Interviewer: The target is the DUF4913 domain-containing protein from Corynebacterium durum: MTAKSHEFKFQTVYEFVDQFILVTYATPPSRTRSVNWAPQWWSHPEAMLRLHTLWMSYETMRKDAPATFLEPFLRLSCDYHMRYLMQEGGVFAACKKQDFDSVPLRTTPIHEEHEEKEE

The starting antibody Fv, with heavy (HC) and light (LC) chains each numbered sequentially, is: VH: QVQLVQSGSEVKKPGASVTVSCKASGYIFILHQIHWVRQAPGQGLEWIGWITPRYGITNYGQKFEDRVSMTRETSISTAYMELRSLRSDDTAVYYCLTELKPDGSLYAYWGQGTLVTVSS VL: DIQMTQSPSTLSASVGDRVTITCRASQTIIDKLAWYQQKPGKAPNILIYKASTLQNGVPARFSGGGSGTEFTLTISGLQPDDFATYYCQQSRRSRRTFGQGTKVEIK

Predicted starting complex, target first:
Amino acid sequence: MTAKSHEFKFQTVYEFVDQFILVTYATPPSRTRSVNWAPQWWSHPEAMLRLHTLWMSYETMRKDAPATFLEPFLRLSCDYHMRYLMQEGGVFAACKKQDFDSVPLRTTPIHEEHEEKEE
Amino acid sequence: QVQLVQSGSEVKKPGASVTVSCKASGYIFILHQIHWVRQAPGQGLEWIGWITPRYGITNYGQKFEDRVSMTRETSISTAYMELRSLRSDDTAVYYCLTELKPDGSLYAYWGQGTLVTVSS
Amino acid sequence: DIQMTQSPSTLSASVGDRVTITCRASQTIIDKLAWYQQKPGKAPNILIYKASTLQNGVPARFSGGGSGTEFTLTISGLQPDDFATYYCQQSRRSRRTFGQGTKVEIK
């Protein structure tokens, strides 16, 4: 009779990043210059989206296959998104010493009048 | 500014259902859980459950599992909580809330509350 | 579910007093505890999370302590604005739970 309740290991994306991601991708001191990361990672929409996606994949795969999920999770999902986040030219590329805000891509809203802007 | 705006007060008879809405703005709706909490007059806070807006995954308090449904409409950044088979002891203020780190500290943003009154 | 028990249920105090509220969990929650303040007719506001981390903008007279199953909220030098009801809340499990509350009243 138990309702469909999903027990998470990490209760927020912030816990997931702090307790799993940052530990898993910890860089040896000798290689810190080759890794791009921002202390205020949550302020970057791309990072939030990718890390939130990883958190949900972690929780779902862990529930489905707790003994074996970690290998495919790391190989298929986690390494892909973390490489994307930490790569040269990525969202964190200029953030090693000072965090810089991401700039949204421009669009015309579907339900509003088109606005043309020259800059 | 993060804002959660809830639907207006409701008066219901026993056995009916109620749906409270919670419209979010000022943050990326799909990336943060929406939690529902209630407070009966003169009583403490009671956790009802949460929903993950992007995926629709839910977790309900044991007391509510058979009577509550949480849903959302991501296109309008709105969460919904339906409570069925209402009883007089379901009379309470119902809140939605979410948690964010806009500046590195964890903030809990609450809606204004929705009074649901169940009486004959 | 993890039961959260607060004591005392009601506390009478004067401006300037040091008050301590205790929250006990039925099983370990490590440091996954938040403290909320609620004034009549308003939604609660978070004061402390992760047992002892003060939310930005919360006065320094508030402090949190403890870990595992025993936690405290301390107000050093009670102010008129602090007469309110205080709740602890655990987030160790997906199914969150609150303590029953502690009303701090003017003596």
């Amino acid at each position: 009779m138990t309702a469909k309740s999903h027990e998470f290991k990490f209760q927020t994306v912030y816990e997931f990043v702090d307790q799993f991601i940052l530990v898993t991708y910890a860089t040896p001191p000798s290689r810190t210059r080759s890794v791009n990361w921002a202390p205020q990672w949550w302020s970057h929409p791309e990072a939030m989206l990718r890390l939130h996606t990883l958190w949900m994949s972690y929780e779902t795969m862990r529930k489905d296959a707790p003994a074996t999920f970690l290998e495919p999770f790391l190989r298929l999902s986690c390494d892909y998104h973390m490489r994307y986040l930490m790569q040269e030219g990525g969202v964190f590329a200029a953030c090693k010493k000072q965090d810089f805000d991401s700039v949204p891509l421009r669009t015309t809203p579907i339900h509003e009048e088109h606005e043309e802007k020259e800059e | 500014q993060v804002q959660l705006v809830q639907s207006g007060s409701e008066v219901k008879k026993p056995g009916a259902s109620v749906t409270v809405s919670c419209k979010a703005s000022g943050y990326i709706f799909i990336l943060h859980q929406i939690h529902w909490v209630r407070q009966a007059p003169g009583q403490g806070l009671e956790w009802i459950g949460w929903i993950t807006p992007r995926y629709g995954i839910t977790n309900y308090g044991q007391k509510f599992e058979d009577r509550v449904s949480m849903t959302r409409e991501t296109s309008i950044s709105t969460a919904y909580m339906e409570l069925r088979s209402l009883r007089s002891d379901d009379t309470a203020v119902y809140y939605c809330l979410t948690e964010l780190k806009p500046d590195g500290s964890l903030y809990a943003y609450w809606g204004q509350g929705t009074l649901v009154t169940v009486s004959s | 579910d993890i039961q959260m028990t607060q004591s005392p249920s009601t506390l009478s105090a004067s401006v300037g007093d040091r008050v301590t509220i205790t929250c006990r969990a039925s099983q370990t929650i490590i440091d996954k505890l938040a403290w909320y303040q609620q004034k009549p007719g308003k939604a609660p506001n978070i004061l402390i999370y992760k047992a002892s981390t003060l939310q930005n903008g919360v006065p320094a007279r508030f402090s949190g302590g403890g870990s595992g199953t025993e936690f405290t909220l301390t107000i050093s030098g009670l102010q008129p604005d602090d007469f309110a009801t205080y709740y602890c809340q655990q987030s160790r499990r997906s199914r969150r739970t609150f303590g029953q509350g502690t009303k701090v009243e003017i003596k």

Designer: Every structure and change in binding described here is predicted, not measured.

Interviewer: The first variant combines HC Leu31 to Gly, Ile57 to Met and Leu106 to Lys. Leu31 rests against target Met48, Leu49 and His52, Ile57 against target His6 and Phe8, and Leu106 has no steady partner. Is it predicted to bind more or less avidly?

Designer: Far less avidly, with no reliable placement on the target. Glycine removes a hydrophobic contact with a helix, a plausible cause, but the three mutations cannot be separated.

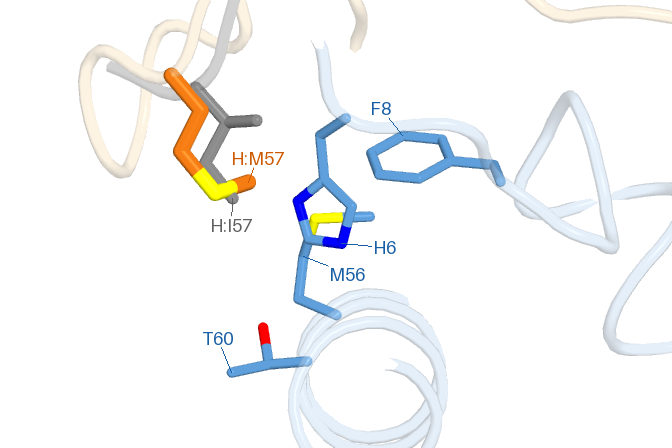
HC Ile57 to Met, overlaid on the earlier pose near target His6, Phe8 and Met56, with the old side chain gray, the new orange and target residues blue. Throughout, dashed lines are the polar contacts of just the one model drawn; the text counts only contacts that most of the models share.

Interviewer: HC Arg54, in CDR-H2, hydrogen-bonds to target Thr53. Is Arg54 to Ser an improvement or a regression?

Designer: A predicted improvement, and it becomes the incumbent. Serine lies against target His52 and hydrogen-bonds to it, as does the HC Leu31 backbone. The short side chain probably lets the loops settle closer to that helix.

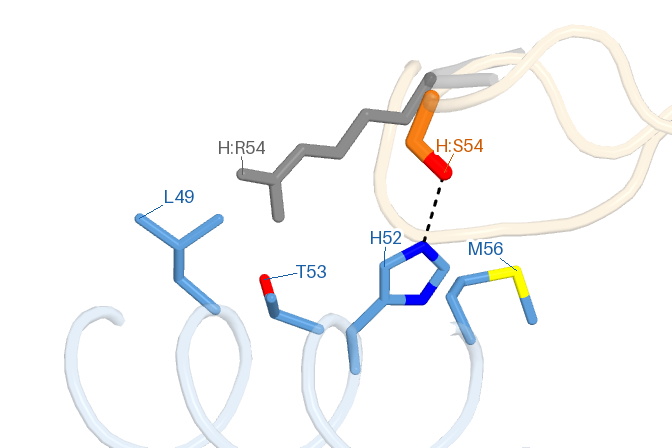
HC Arg54 to Ser, with target Leu49, His52, Thr53 and Met56.

Interviewer: LC Ser94, in CDR-L3, touches target Glu7 and hydrogen-bonds with Glu7, Gln11 and the Phe8 backbone. Estimate what Ser94 to Asn does to binding.

Designer: It likely impairs it. Asparagine keeps the bonds to Phe8 and Gln11 and leans on Phe8, but its backbone bond to Glu7 is gone, which may explain the loss.

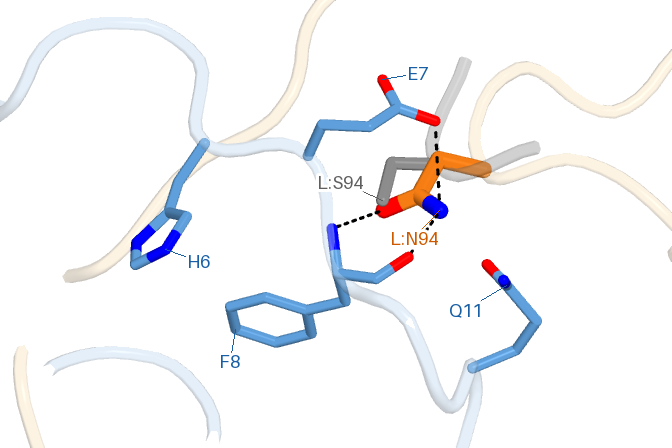
LC Ser94 to Asn, with target His6, Glu7, Phe8 and Gln11.

Interviewer: Classify HC Ser54 to Thr with LC Lys32 to Arg and Ser94 to Glu. The serines hold target His52 and the Glu7 loop, respectively, and Lys32 forms a salt bridge with target Glu15.

Designer: Strongly affinity-reducing in the prediction, with no dependable pose. A glutamate beside target Glu7 could be repelled, though either other mutation may contribute.

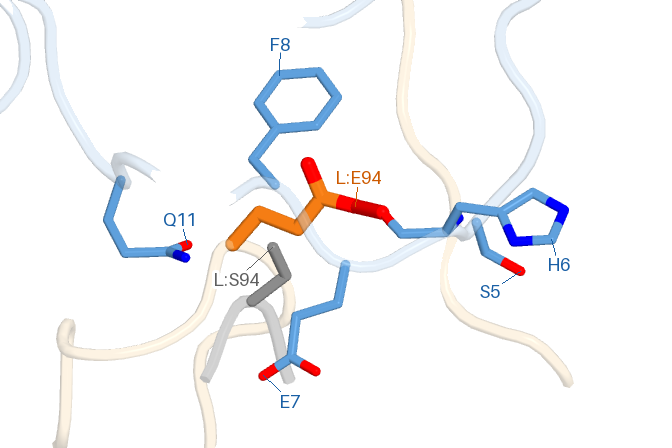
LC Ser94 to Glu, with target Ser5, His6, Glu7, Phe8 and Gln11.

Interviewer: LC Ser91 only grazes target Gln11. Should Ser91 to His bind more or less avidly than the incumbent?

Designer: Less avidly, by prediction. Histidine merely brushes target Gln11 and Glu15. In CDR-H3, HC Pro102 now meets target Tyr14 and Trp42, while HC Lys101 stops lying against Tyr14. That rearrangement may be the cost.

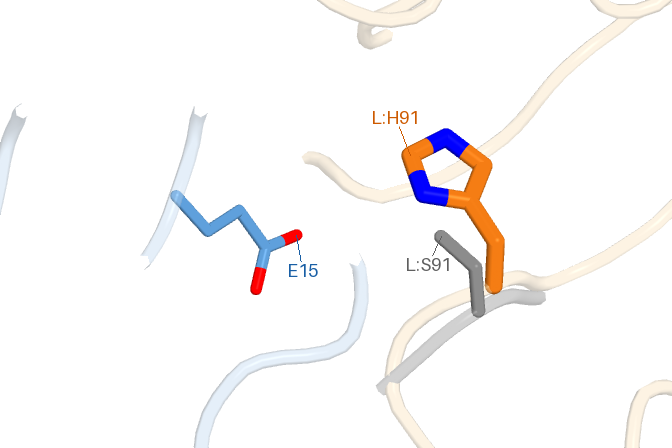
LC Ser91 to His, with target Glu15.

Interviewer: Is LC Ser91 to Leu, at that same lightly engaged position, an improvement or a regression?

Designer: Neither; it is predicted to perform on par, so serine stays. Leucine also just skims target Gln11 and Glu15, so size alone seems not to explain the histidine result.

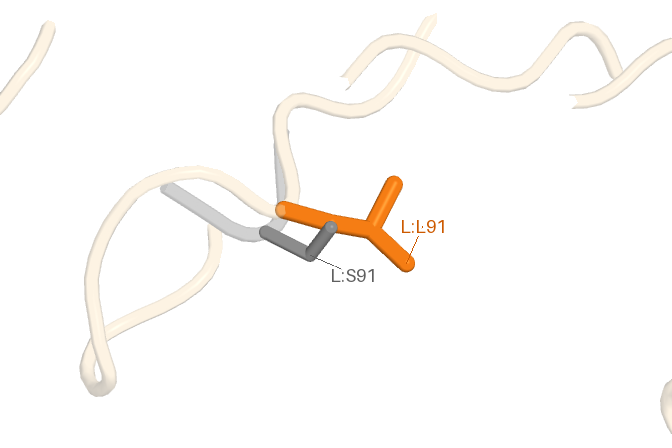
LC Ser91 to Leu, with no target residue near enough to draw.

Interviewer: Estimate the effect of LC Ser94 to Tyr, replacing the serine bonded to target Glu7, Phe8 and Gln11.

Designer: It likely impairs binding severely, and no credible complex emerges. The aromatic ring is probably too bulky for a position so close to the target's backbone.

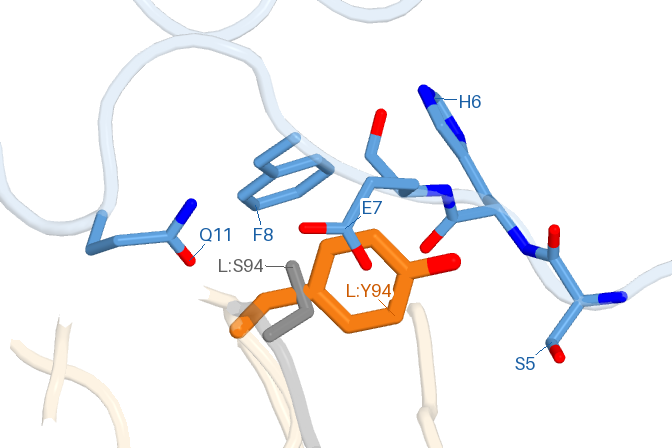
LC Ser94 to Tyr, overlaid on the earlier pose near target Glu7, Phe8 and Gln11.

Interviewer: How would you classify HC Trp50 to Phe and Ser54 to Gly with LC Lys32 to Glu? The original residues engage target Phe8, His52 and Glu15, respectively.

Designer: As sharply affinity-reducing in the model, which cannot place it reliably. Glutamate would turn a salt bridge into repulsion, phenylalanine offers less surface, and glycine lacks the hydroxyl. Any of these could be responsible.

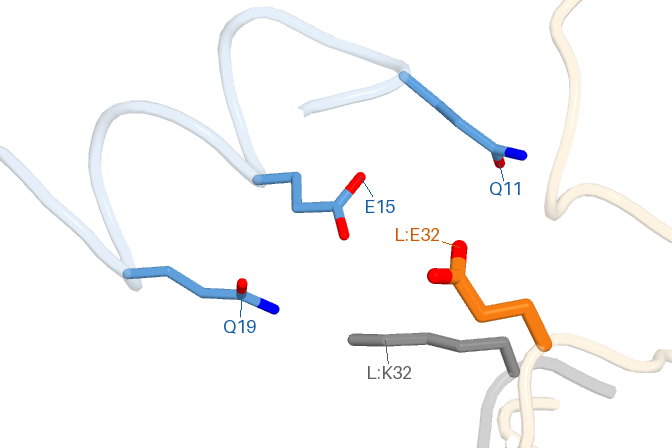
LC Lys32 to Glu, with target Gln11, Glu15 and Gln19.

Interviewer: HC Thr52, in CDR-H2, sits against target Met56. Is Thr52 to Ala expected to bind more or less avidly?

Designer: About equally avidly, so the incumbent stands. Alanine hardly reaches Met56, suggesting that threonine's contact is worth little.

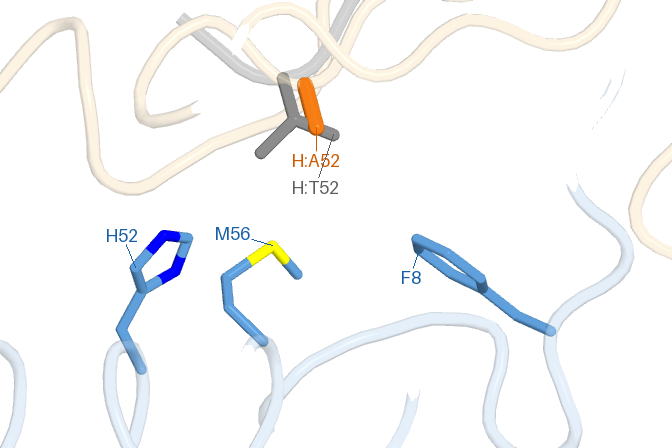
HC Thr52 to Ala, with target Phe8, His52 and Met56.

Interviewer: Take HC Thr52 to Ile and Gly104 to Asp with LC Ser94 to Asn. Thr52 touches target Met56, Gly104 grazes Trp42, and Ser94 bonds to the Glu7 loop. Improvement or regression?

Designer: A predicted improvement, and all three carry forward. Isoleucine reaches target Phe8, Trp55 and Met56, a hydrophobic cluster that should suit it. Aspartate brushes target Gln40 and Trp42. Asparagine now keeps the Glu7 bond and adds one to the target's His6 backbone, which HC Asn59 releases. HC Ile57 moves from target Phe8 to Ser5. Since LC Asn94 alone is unfavorable, context seems to matter, but no single mutation earns the credit.

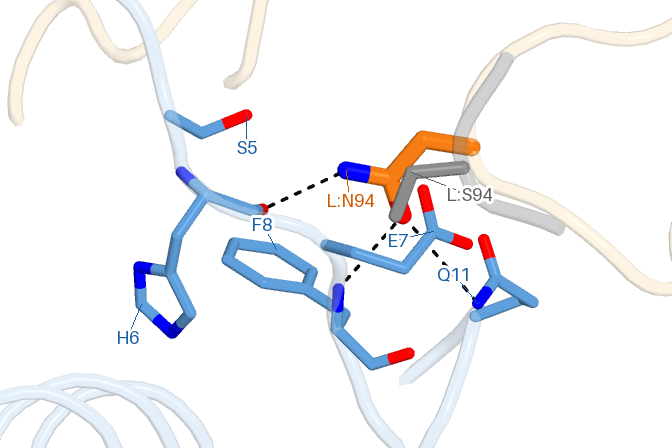
LC Ser94 to Asn, with target Ser5, His6, Glu7, Phe8 and Gln11.

Interviewer: Estimate the effect of HC Tyr55 to Arg and Gly56 to Met with LC Asn94 to Arg. Tyr55 lies on target Met56, Gly56 skirts Thr2 and Ala3, and Asn94 bonds along His6 to Phe8 and to Gln11.

Designer: They likely impair binding greatly, leaving the pose uncertain. Long side chains at HC 56 and LC 94 could crowd the target's N-terminal stretch, although neither is isolated here.

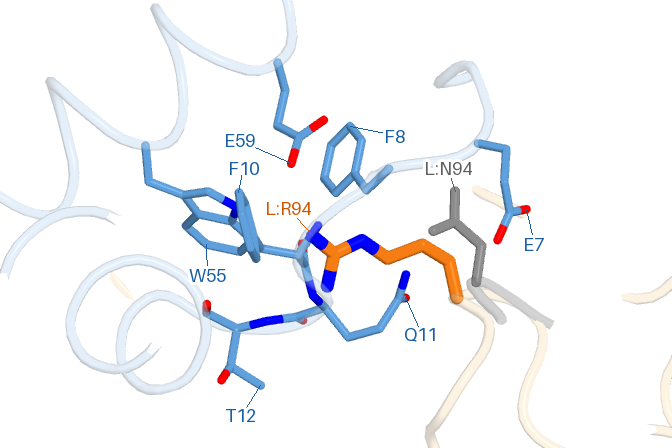
LC Asn94 to Arg, overlaid on the earlier pose near target Glu7, Phe8, Gln11 and Trp55.

Interviewer: Classify HC Tyr55 to Asn, which replaces the ring resting on target Met56.

Designer: Neutral in the prediction, so tyrosine stays. Asparagine scarcely meets Met56, and HC Ile52 loses touch with target Trp55. Neither contact appears essential.

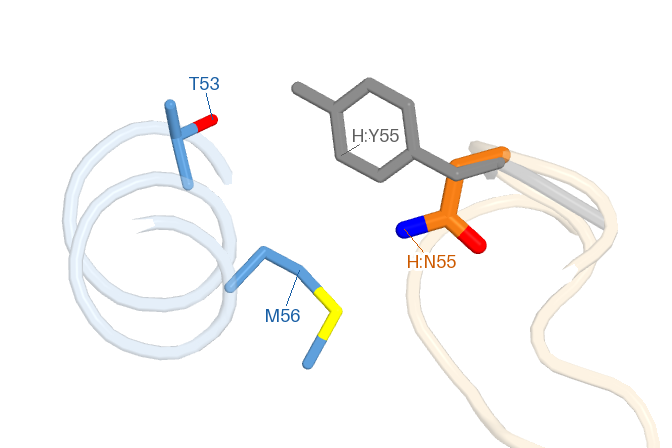
HC Tyr55 to Asn, with target Thr53 and Met56.

Interviewer: HC Pro102, in CDR-H3, has no lasting target contact. Should Pro102 to Lys bind more or less avidly?

Designer: More avidly, as modelled, making it the incumbent. Lysine only grazes target Trp42, and LC Arg96 loses a hydrogen bond to target Gln11, so the contacts don't explain the gain. Removing proline may relax the loop.

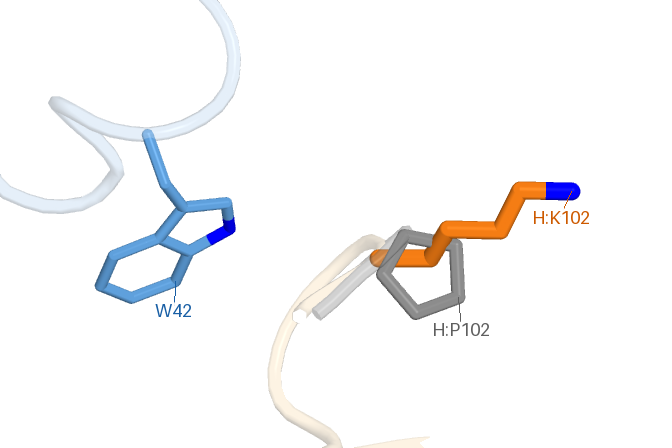
HC Pro102 to Lys, with target Trp42.

Interviewer: Consider HC Ile57 to Val and Lys101 to Phe with LC Asn94 to Ser. Ile57 touches target Ser5, Lys101 lies against Tyr14 and Trp42, and Asn94 bonds along Ser5 to Phe8. Improvement or regression?

Designer: A predicted regression. Phenylalanine preserves lysine's contacts, valine shifts to target Phe8, and serine bonds to Gln11 but not Ser5 or His6. HC Gly56 and Thr58 lose hydrogen bonds to target Ala3. A looser hold on the N-terminus may be the cause, though the mutations' shares are unknown.

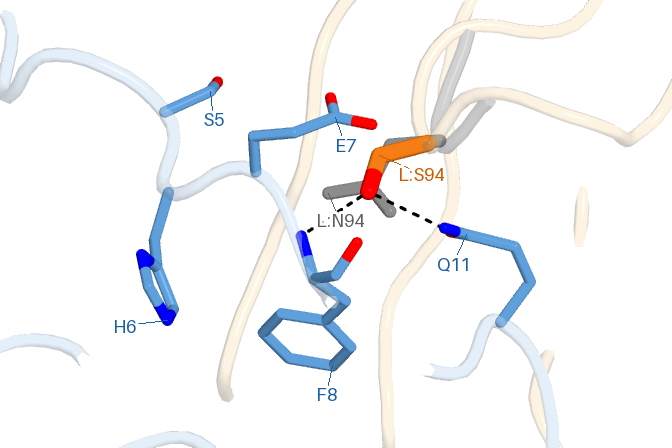
LC Asn94 to Ser, with target Ser5, His6, Glu7, Phe8 and Gln11.

Interviewer: Estimate what LC Asn94 to Val does alone, replacing the amide bonded along target Ser5 to Phe8.

Designer: It likely impairs binding. Valine touches target Glu7 and bonds to Gln11 through its backbone, but its side chain cannot hydrogen-bond. HC Gly56 and Ile57 also let go of target Ala3 and Ser5, suggesting that asparagine helps hold this stretch in place.

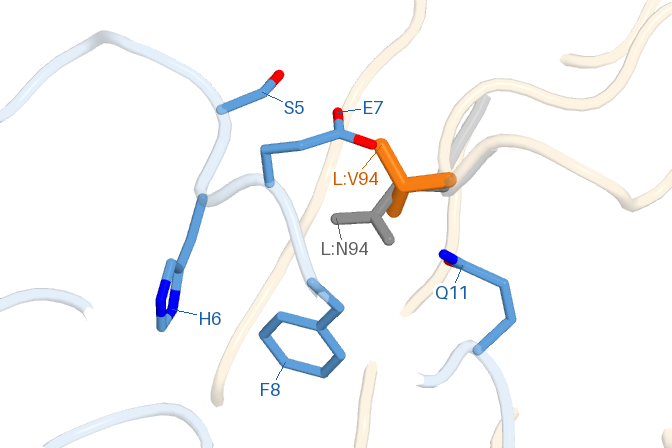
LC Asn94 to Val, with target Ser5, His6, Glu7, Phe8 and Gln11.

Interviewer: Which design comes out best overall?

Designer: The one carrying HC Ile52, Ser54, Lys102 and Asp104 with LC Asn94, predicted to bind far better than the start: VH: QVQLVQSGSEVKKPGASVTVSCKASGYIFILHQIHWVRQAPGQGLEWIGWIIPSYGITNYGQKFEDRVSMTRETSISTAYMELRSLRSDDTAVYYCLTELKKDDSLYAYWGQGTLVTVSS VL: DIQMTQSPSTLSASVGDRVTITCRASQTIIDKLAWYQQKPGKAPNILIYKASTLQNGVPARFSGGGSGTEFTLTISGLQPDDFATYYCQQSRRNRRTFGQGTKVEIK

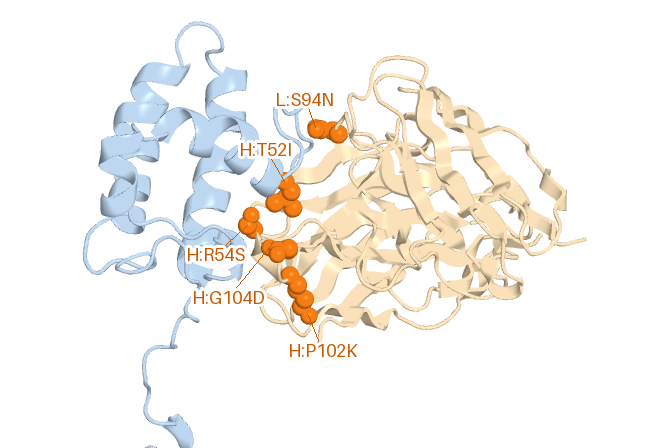
The final complex, with the target pale blue, the binder pale orange and changed side chains as orange spheres.

Interviewer: What does this target want from a binder?

Designer: The predictions favor hydrogen bonds along its N-terminal stretch, from HC Gly56, Thr58 and Asn59 and a compact polar residue at LC 94, asparagine in the final setting. They favor hydrophobic side chains at HC 50 and 52 around target Phe8, and at HC 31 against Met48, Leu49 and His52, with serine at HC 54 bonding to His52. HC Lys101 lies against target Tyr14 and Trp42, with lysine preferred over proline at HC 102, while LC Lys32 complements target Glu15.

HC 55 and LC 91 tolerate some change, though histidine at LC 91 is disfavored, as are tyrosine and valine at LC 94. On weaker evidence, from combined mutations, the predictions also discourage long charged residues at LC 94, an acid at LC 32 and glycine at HC 31.